# Editing a minibinder against an LprI-like protein

The target was the lysozyme inhibitor LprI-like N-terminal domain-containing protein from Enterobacteriaceae.

Target sequence: MKKIVFLFSTLLISHTLMAADQKDITADNAVDQCLDRYYEFSSECLEDLNEKTEAELKKAYETKLKALERVDYTKWWMGDEDRKKRMIEAFRKSQRGWLTYRDSYCEVATIGEQETHFIGAAWTGCTINMNKRRIKEIQLIVVETTR

Starting binder sequence: MTRFERIEEYARSFDSFADFLEEVAEVFPEQREYYEPRGFFDGGEYDYDADEEDDELIWSPFSPRRIFQRLLLNHDTLWDVVERRQ

In silico complex, binder last:
Amino acid sequence: MKKIVFLFSTLLISHTLMAADQKDITADNAVDQCLDRYYEFSSECLEDLNEKTEAELKKAYETKLKALERVDYTKWWMGDEDRKKRMIEAFRKSQRGWLTYRDSYCEVATIGEQETHFIGAAWTGCTINMNKRRIKEIQLIVVETTR
Amino acid sequence: MTRFERIEEYARSFDSFADFLEEVAEVFPEQREYYEPRGFFDGGEYDYDADEEDDELIWSPFSPRRIFQRLLLNHDTLWDVVERRQ
């Protein structure tokens, strides 16, 4: 009766595990390519990756900020210019707080590479992955709903 | 004191991050070809004491966060500079 069912479950589990194989916040293929090519002299390669991921995060932030600035708060039940300013400042504050959070998180996440040649690469990988997560968070703020 | 702490201490002994990069480029001239076109030597005009609440600062390539990242990224090269200058 149930041997075939277990084989199905095993195959599904294996397939699911392969699909969810992100296991290390410091892991990034482009970082690995920098290391494979330049070894301990990877700083210029890693700097380019850091510039790219920071630019992507900045773009997501500025795009959402502009969307918030375009909202007509006079259509709110209790909307006014003060509430608009507070909403915009709350978003700006959330980003500043998140940057502090990211830096503390990545310090801990790179504990295994502290005092090694690879600390810069590990931190870069952490920054890339954390920035990708934050970009998704920013994009989930729905500004122009008519509900 | 860790290697990174010694690198950071040495970098902070310069008037600016740009002045520190001039020292690095003196030891490793090829570093100039990477940093100069990107404007990193122009950083002496930036006020490191600026308020963190300013959006211009948090996205600046010369913000304290970006400077810290660069010290980490260049850890091995900067250690060689520190050792040669002692």

Every structure here was predicted, and every binding outcome was inferred from those predictions rather than measured.

## Step 1: Y34→L and Q69→S

Together, the binder edits Y34→L and Q69→S made the modelled interaction much weaker. Y34, in the binder's third helix, had rested against the target's E44 and E47, while Q69 in helix 5 only grazed the target. The variant could not be placed reliably. Losing the broad aromatic ring is a plausible cause, but the pair leaves the blame unsettled. The starting design remained the running best.

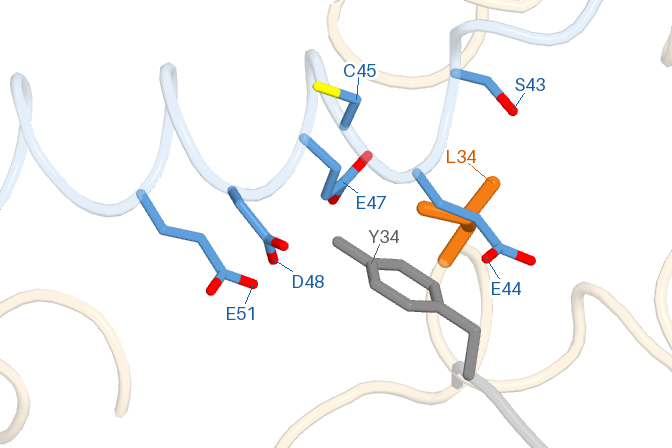
Y34→L overlaid on the earlier pose, with the old side chain gray, the new one orange and target residues including E44 and E47 blue. Here and below, any dashes link polar atoms that lie close in one sampled model; a bond that most other predictions lack is treated as absent in the text.

## Step 2: W59→M

With W59→M, the modelled interaction weakened sharply, and the edit was dropped. The tryptophan in helix 4 had nestled against the target's L57, K58, Y61 and Q95, whereas the methionine variant had no dependable placement. Methionine is hydrophobic too, but its thin, flexible chain probably could not cover the same surface as a rigid double ring.

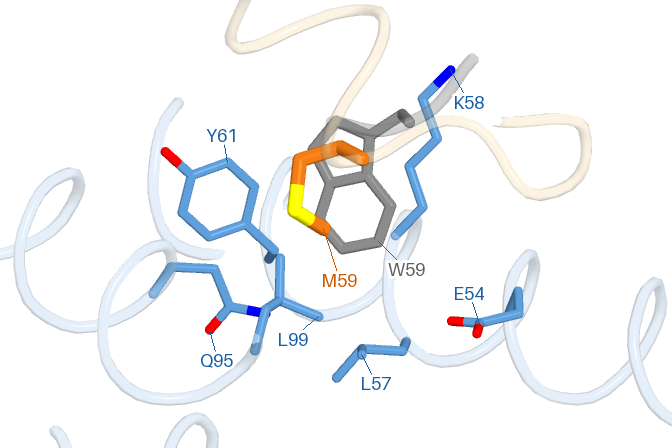
W59→M beside the target's L57, K58, Y61 and Q95.

## Step 3: R70→G

R70→G gave a weaker modelled interaction and was not kept. This helix 5 arginine had formed a salt bridge with the target's E47, and without it the binder's position was uncertain. Glycine removes the positive charge and also tends to loosen helices, so either effect could have contributed.

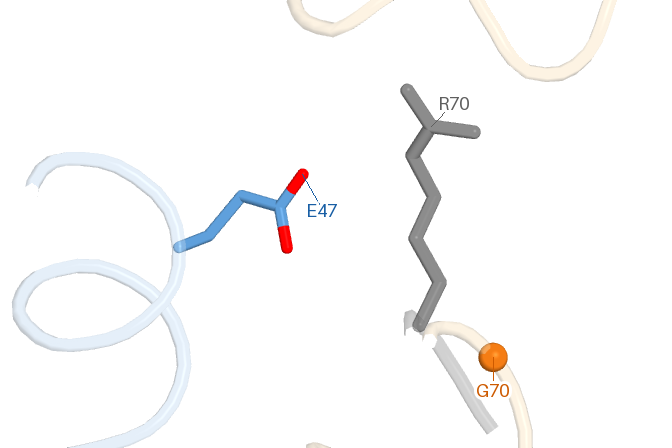
R70→G next to the target's E47.

## Step 4: F40→S

After F40→S, the modelled interaction got weaker, so phenylalanine stayed. F40 had reached from a binder loop to lie against the target's E47, and the serine variant gave no trustworthy complex. Glutamate has a short hydrocarbon stem that a ring can cover, and serine was probably too small and polar for that job.

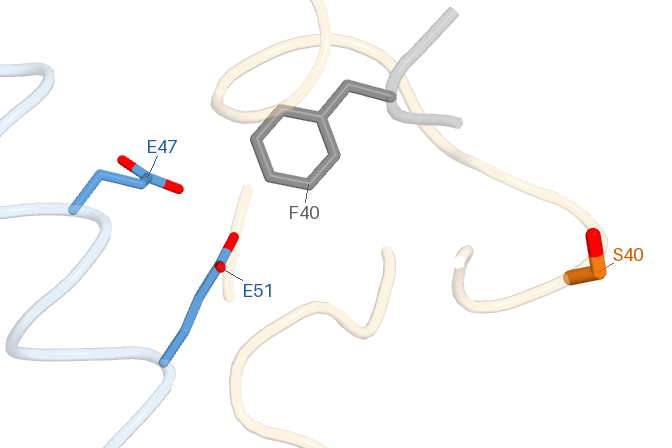
F40→S overlaid on the earlier pose, near the target's E47 and E51.

## Step 5: T2→K and Y34→R

Pairing T2→K with Y34→R left the modelled interaction far weaker, and neither was retained. The binder's T2, in the opening loop, had touched the target's E115, while Y34 had leaned on the target's E44 and E47. Both edits put positive charge near acidic residues, yet no clear binding arrangement emerged. Charge may have been a poor substitute for the tyrosine's shape, though the lysine could also have been responsible.

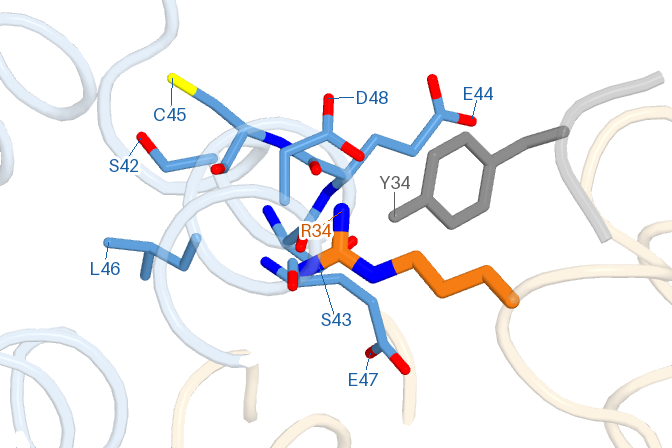
Y34→R overlaid on the earlier pose, beside the target's E44, E47 and D48.

## Step 6: R38→Y and A50→S

R38→Y and A50→S greatly weakened the modelled interaction, and both were discarded. R38 in helix 3 had made a salt bridge with the target's D48, whereas the binder's loop residue A50 had no consistent partner. The variant's placement was unreliable. The lost charge pairing is the likelier explanation, although this step did not separate the edits.

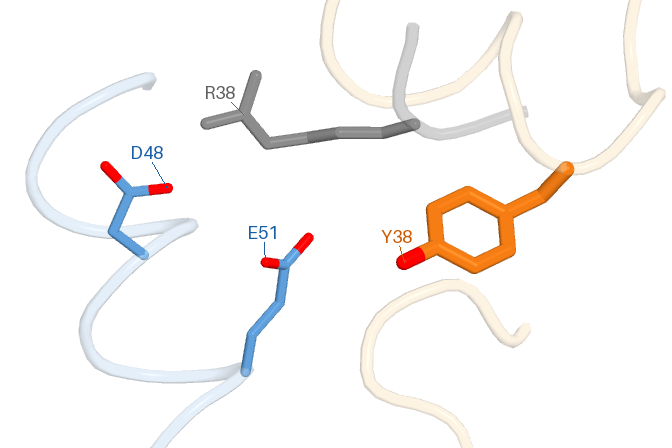
R38→Y overlaid on the earlier pose, with the target's D48 and E51.

## Step 7: D55→W

Under D55→W, the modelled interaction became much weaker, so aspartate stayed. From helix 4, D55 had hydrogen-bonded to the target's Y61 and paired with its positively charged R92. The variant had no convincing docked position. Tryptophan lacks the carboxylate that served those partners, and its bulk may also have crowded the site.

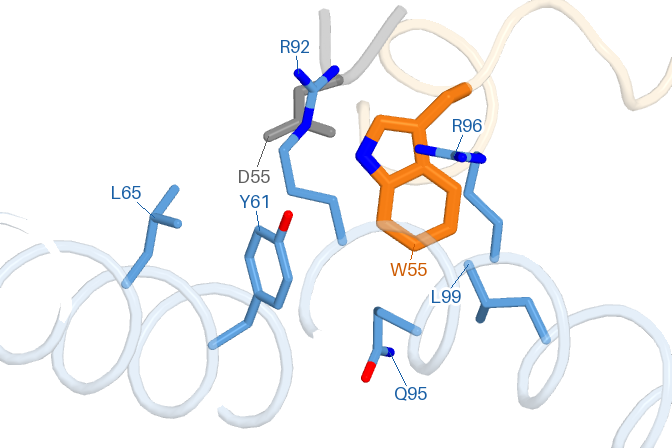
D55→W overlaid on the earlier pose, among the target's Y61, R92 and R96.

## Step 8: L73→S

L73→S produced a far weaker modelled interaction, leaving the starting design as the running best. The helix 5 leucine had fitted against the target's L46, E47 and G120. With serine, the complex could not be modelled with confidence. A small polar group probably left this partly hydrophobic patch uncovered.

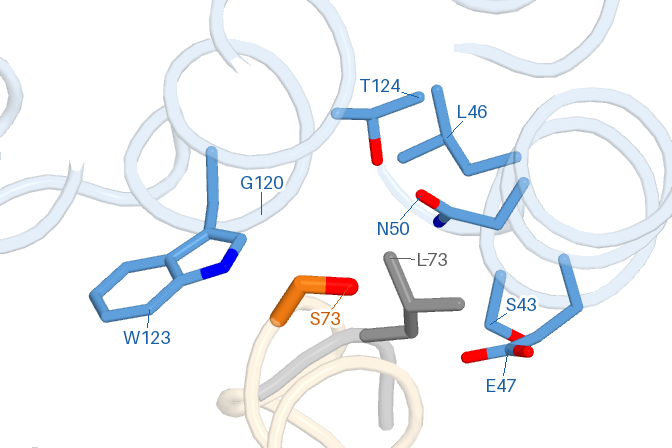
L73→S with the target's L46, E47 and G120.

## Step 9: P37→R

P37→R made the modelled interaction much stronger, and this variant became the running best. The proline in helix 3 had made no lasting contact, but arginine formed a salt bridge with the target's E44. Elsewhere, the binder's R38 settled against the target's E47, and the binder's H75 gained contact with the target's H117 and a hydrogen bond to the backbone of its T116.

The edit may have helped in two ways. It placed a positive charge opposite an acidic stretch, and it removed a proline, which cannot donate the backbone hydrogen bond that helices normally use.

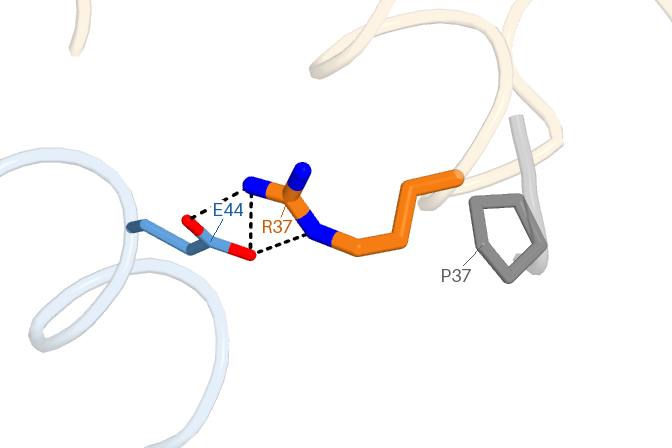
P37→R beside the target's E44.

## Step 10: R38→Y

Applied alone to the new running best, R38→Y weakened the modelled interaction severely and was rejected. The arginine had lain along the target's E44 and E47 and formed salt bridges with its E44, D48 and E51. The tyrosine variant had no reliable placement, suggesting that a neutral ring could not hold this acidic cluster. That also supports the suspicion raised in step 6.

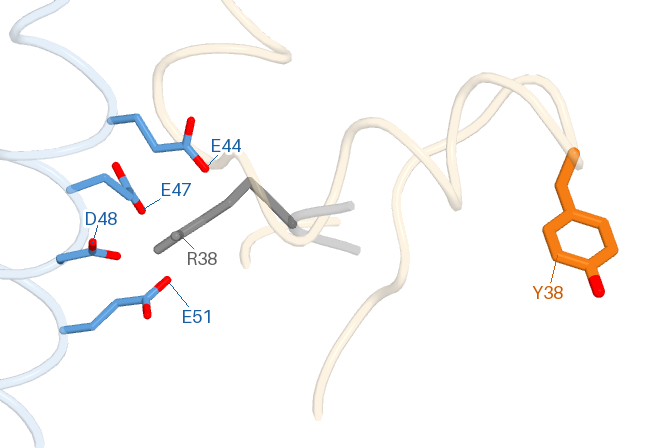
R38→Y overlaid on the earlier pose, with the target's E44, E47, D48 and E51.

## Step 11: Y34→F and E52→H

The combination of Y34→F and E52→H gave a much weaker modelled interaction and was set aside. Phenylalanine still rested on the target's E44, and the loop histidine only brushed the target's R96, as glutamate had. Elsewhere, the binder's R38 no longer lay against E44, and its H75 lost touch with the target's T116 and H117. Contacts at the edited sites do not explain so large a drop, and neither edit can be singled out.

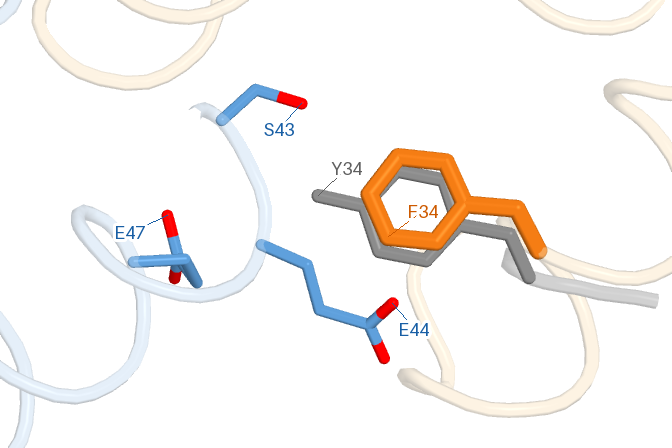
Y34→F near the target's S43, E44 and E47.

## Step 12: R38→M and D55→G

When R38→M and D55→G came together, the modelled interaction was far weaker, and neither was carried forward. Methionine removed the charge facing the target's E44, D48 and E51, while glycine removed the side chain that had met its Y61 and R92. The binder's location became uncertain. Stripping salt bridges from separate parts of the interface probably explains this, though each edit's share is unknown.

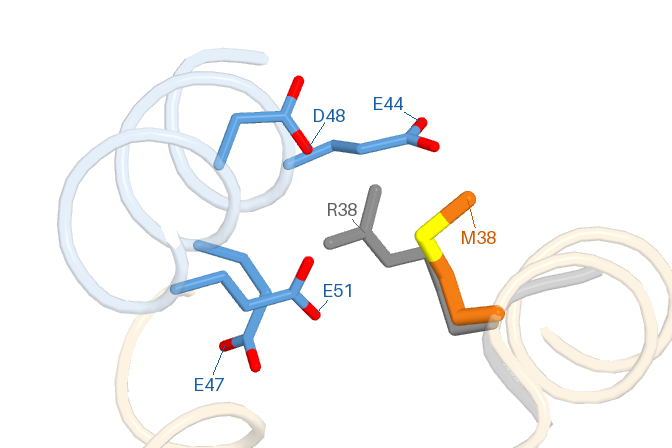
R38→M overlaid on the earlier pose, beside the target's E44, E47, D48 and E51.

## Step 13: E53→K

E53→K left the modelled interaction essentially unchanged, and the running best kept its glutamate. Either residue in this binder loop touched the target's R96 and made a backbone hydrogen bond to it. A bond through the backbone does not need a particular side chain, which may be why reversing the charge mattered so little.

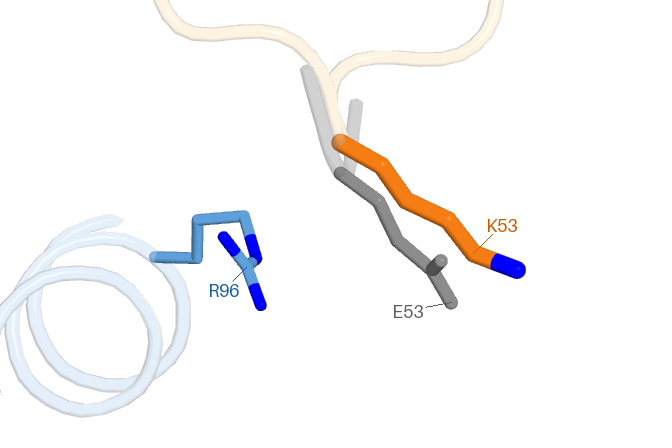
E53→K next to the target's R96.

## Step 14: L73→H

With L73→H, the modelled interaction got weaker, so leucine was retained. Histidine still met the target's L46 and E47, added contact with its S43 and N50, and hydrogen-bonded to its E47 and T124, but no longer touched its G120. The binder's H75 also lost its hold on the target's T116 and H117. The new polar contacts apparently did not make up for leucine's snug nonpolar fit.

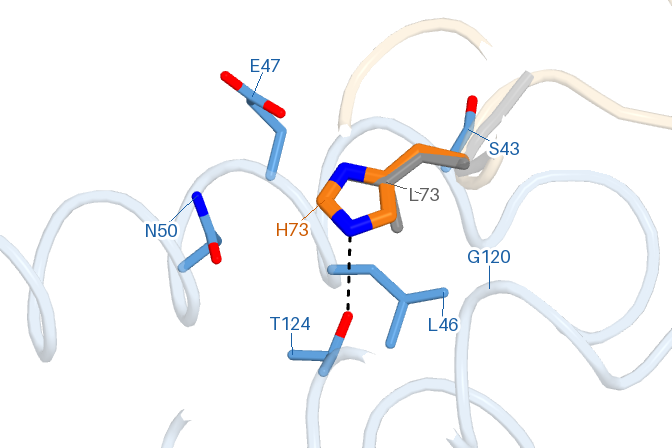
L73→H among the target's L46, E47, G120 and T124.

## Step 15: L73→R

L73→R weakened the modelled interaction by a wide margin and was dropped. Arginine touched the target's L46 and N50 and formed a salt bridge with its E47, but gave up G120. Meanwhile, the binder's R66 lost its own bridge to E47, and its D55 left the target's Y61 while gaining a bridge to the target's R96. The new charge may simply have competed for an occupied partner. Serine, histidine and arginine all fell short here, suggesting a preference for a hydrophobic side chain.

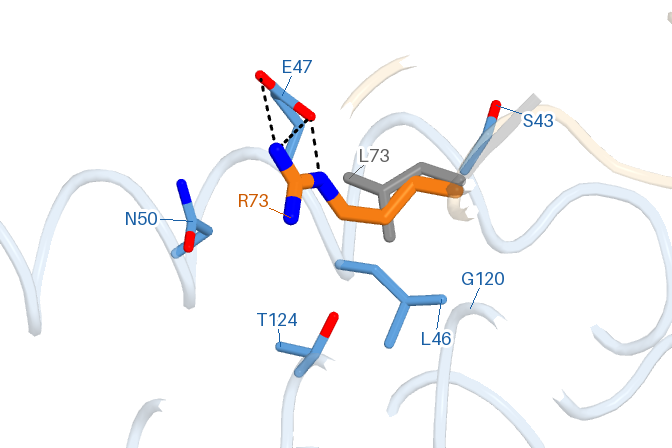
L73→R with the target's L46, E47, N50 and G120.

## Step 16: R65→H and F68→R

R65→H and F68→R, both in helix 5, strengthened the modelled interaction and entered the running best together. R65 had touched the target's L99 and D103 but sat near the like charge of its R102. Histidine kept the L99 contact without that close pairing of positive charges. At binder position 68, arginine lay against the target's W123 as phenylalanine had, and added a salt bridge to D103.

Elsewhere, the binder's R3 paired with the target's E115, and its R66 and Q69 engaged the target's E54, though some other contacts lapsed. Moving the positive charge along the helix may have eased repulsion, but neither edit was tested alone.

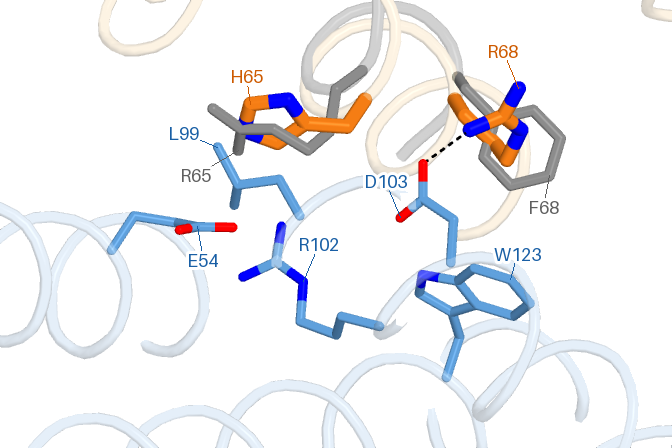
R65→H and F68→R near the target's L99, R102, D103 and W123.

## Step 17: F40→W

F40→W yielded a stronger modelled interaction and was carried into the running best. The loop tryptophan covered the target's E47 as phenylalanine had, and the binder's R38 again lay against the target's E44, a contact that had lapsed in step 16. The larger ring probably offered more surface, consistent with the weaker prediction for serine here.

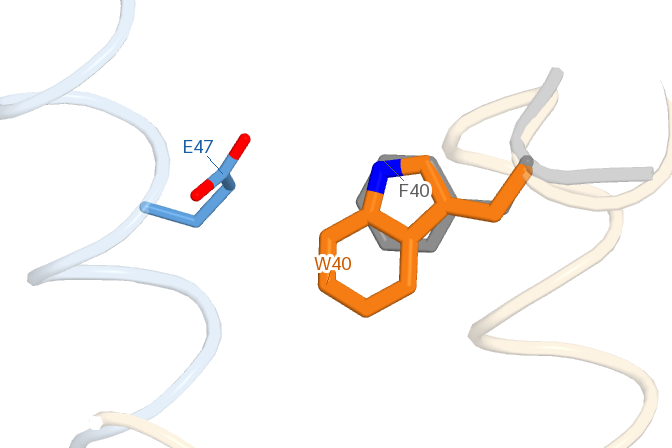
F40→W beside the target's E47.

## Step 18: R66→E

Following R66→E, the modelled interaction was weaker, and the edit was not kept. The helix 5 arginine had formed a salt bridge with the target's E47 and rested against its E54. Glutamate lost that bridge and put a negative charge near E54, while the binder's Q69 switched its hydrogen bond from E54 to the target's N50. Unlike the reversal in step 13, this one appears to have turned a useful attraction into repulsion.

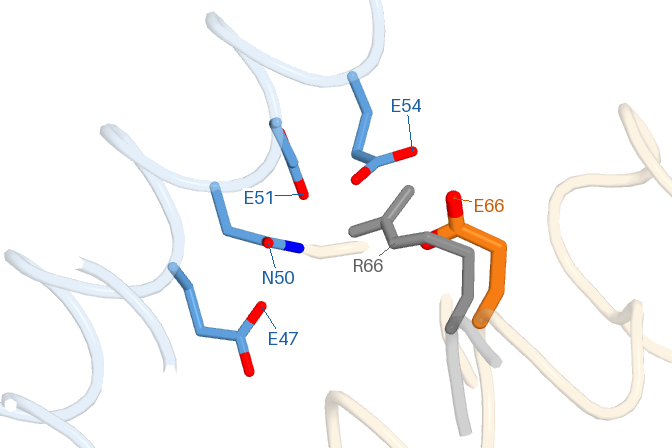
R66→E among the target's E47, N50, E51 and E54.

## The best design overall

The design from step 17 ranked highest, carrying P37→R, F40→W, R65→H and F68→R. Its modelled interaction was much stronger than that of the starting design, and its interface was predicted with confidence.

Final binder sequence: MTRFERIEEYARSFDSFADFLEEVAEVFPEQREYYERRGWFDGGEYDYDADEEDDELIWSPFSPHRIRQRLLLNHDTLWDVVERRQ

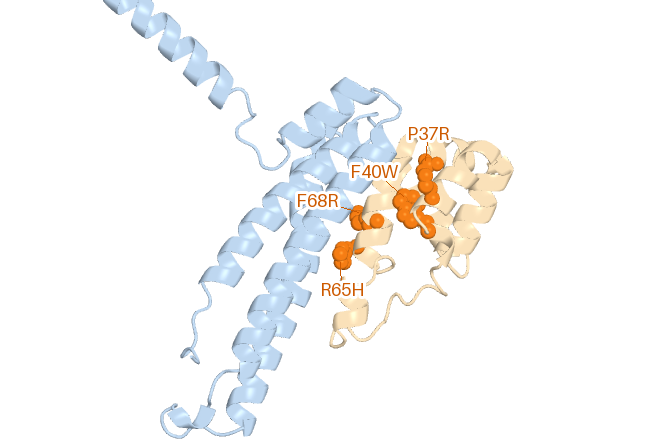
The whole final complex, with the target pale blue, the binder pale orange and the side chains that differ from the start as orange spheres.

## What this target wants from a binder

The predictions favored positive charge facing the target's acidic helix, which carries E44, E47, D48 and E51. Arginines at binder positions 37, 38, 66 and 70 supplied it, alongside a large aromatic ring at 40. Tyrosine looked like the safest choice at 34, although it was only ever changed together with another residue.

On binder helix 4, the models favored aspartate at 55, facing the target's Y61 and R92, and tryptophan at 59, against the target's L57, K58, Y61 and Q95. On helix 5, they preferred leucine at 73 and the combination of histidine at 65 with arginine at 68. In the final model, that pair rested on the target's L99 and W123, though the salt bridge to its D103 did not persist.

The predictions argued against removing or reversing the charges that form the main salt bridges, shrinking the rings at binder positions 40 and 59, and putting a polar residue at 73, even one that makes new hydrogen bonds or a salt bridge.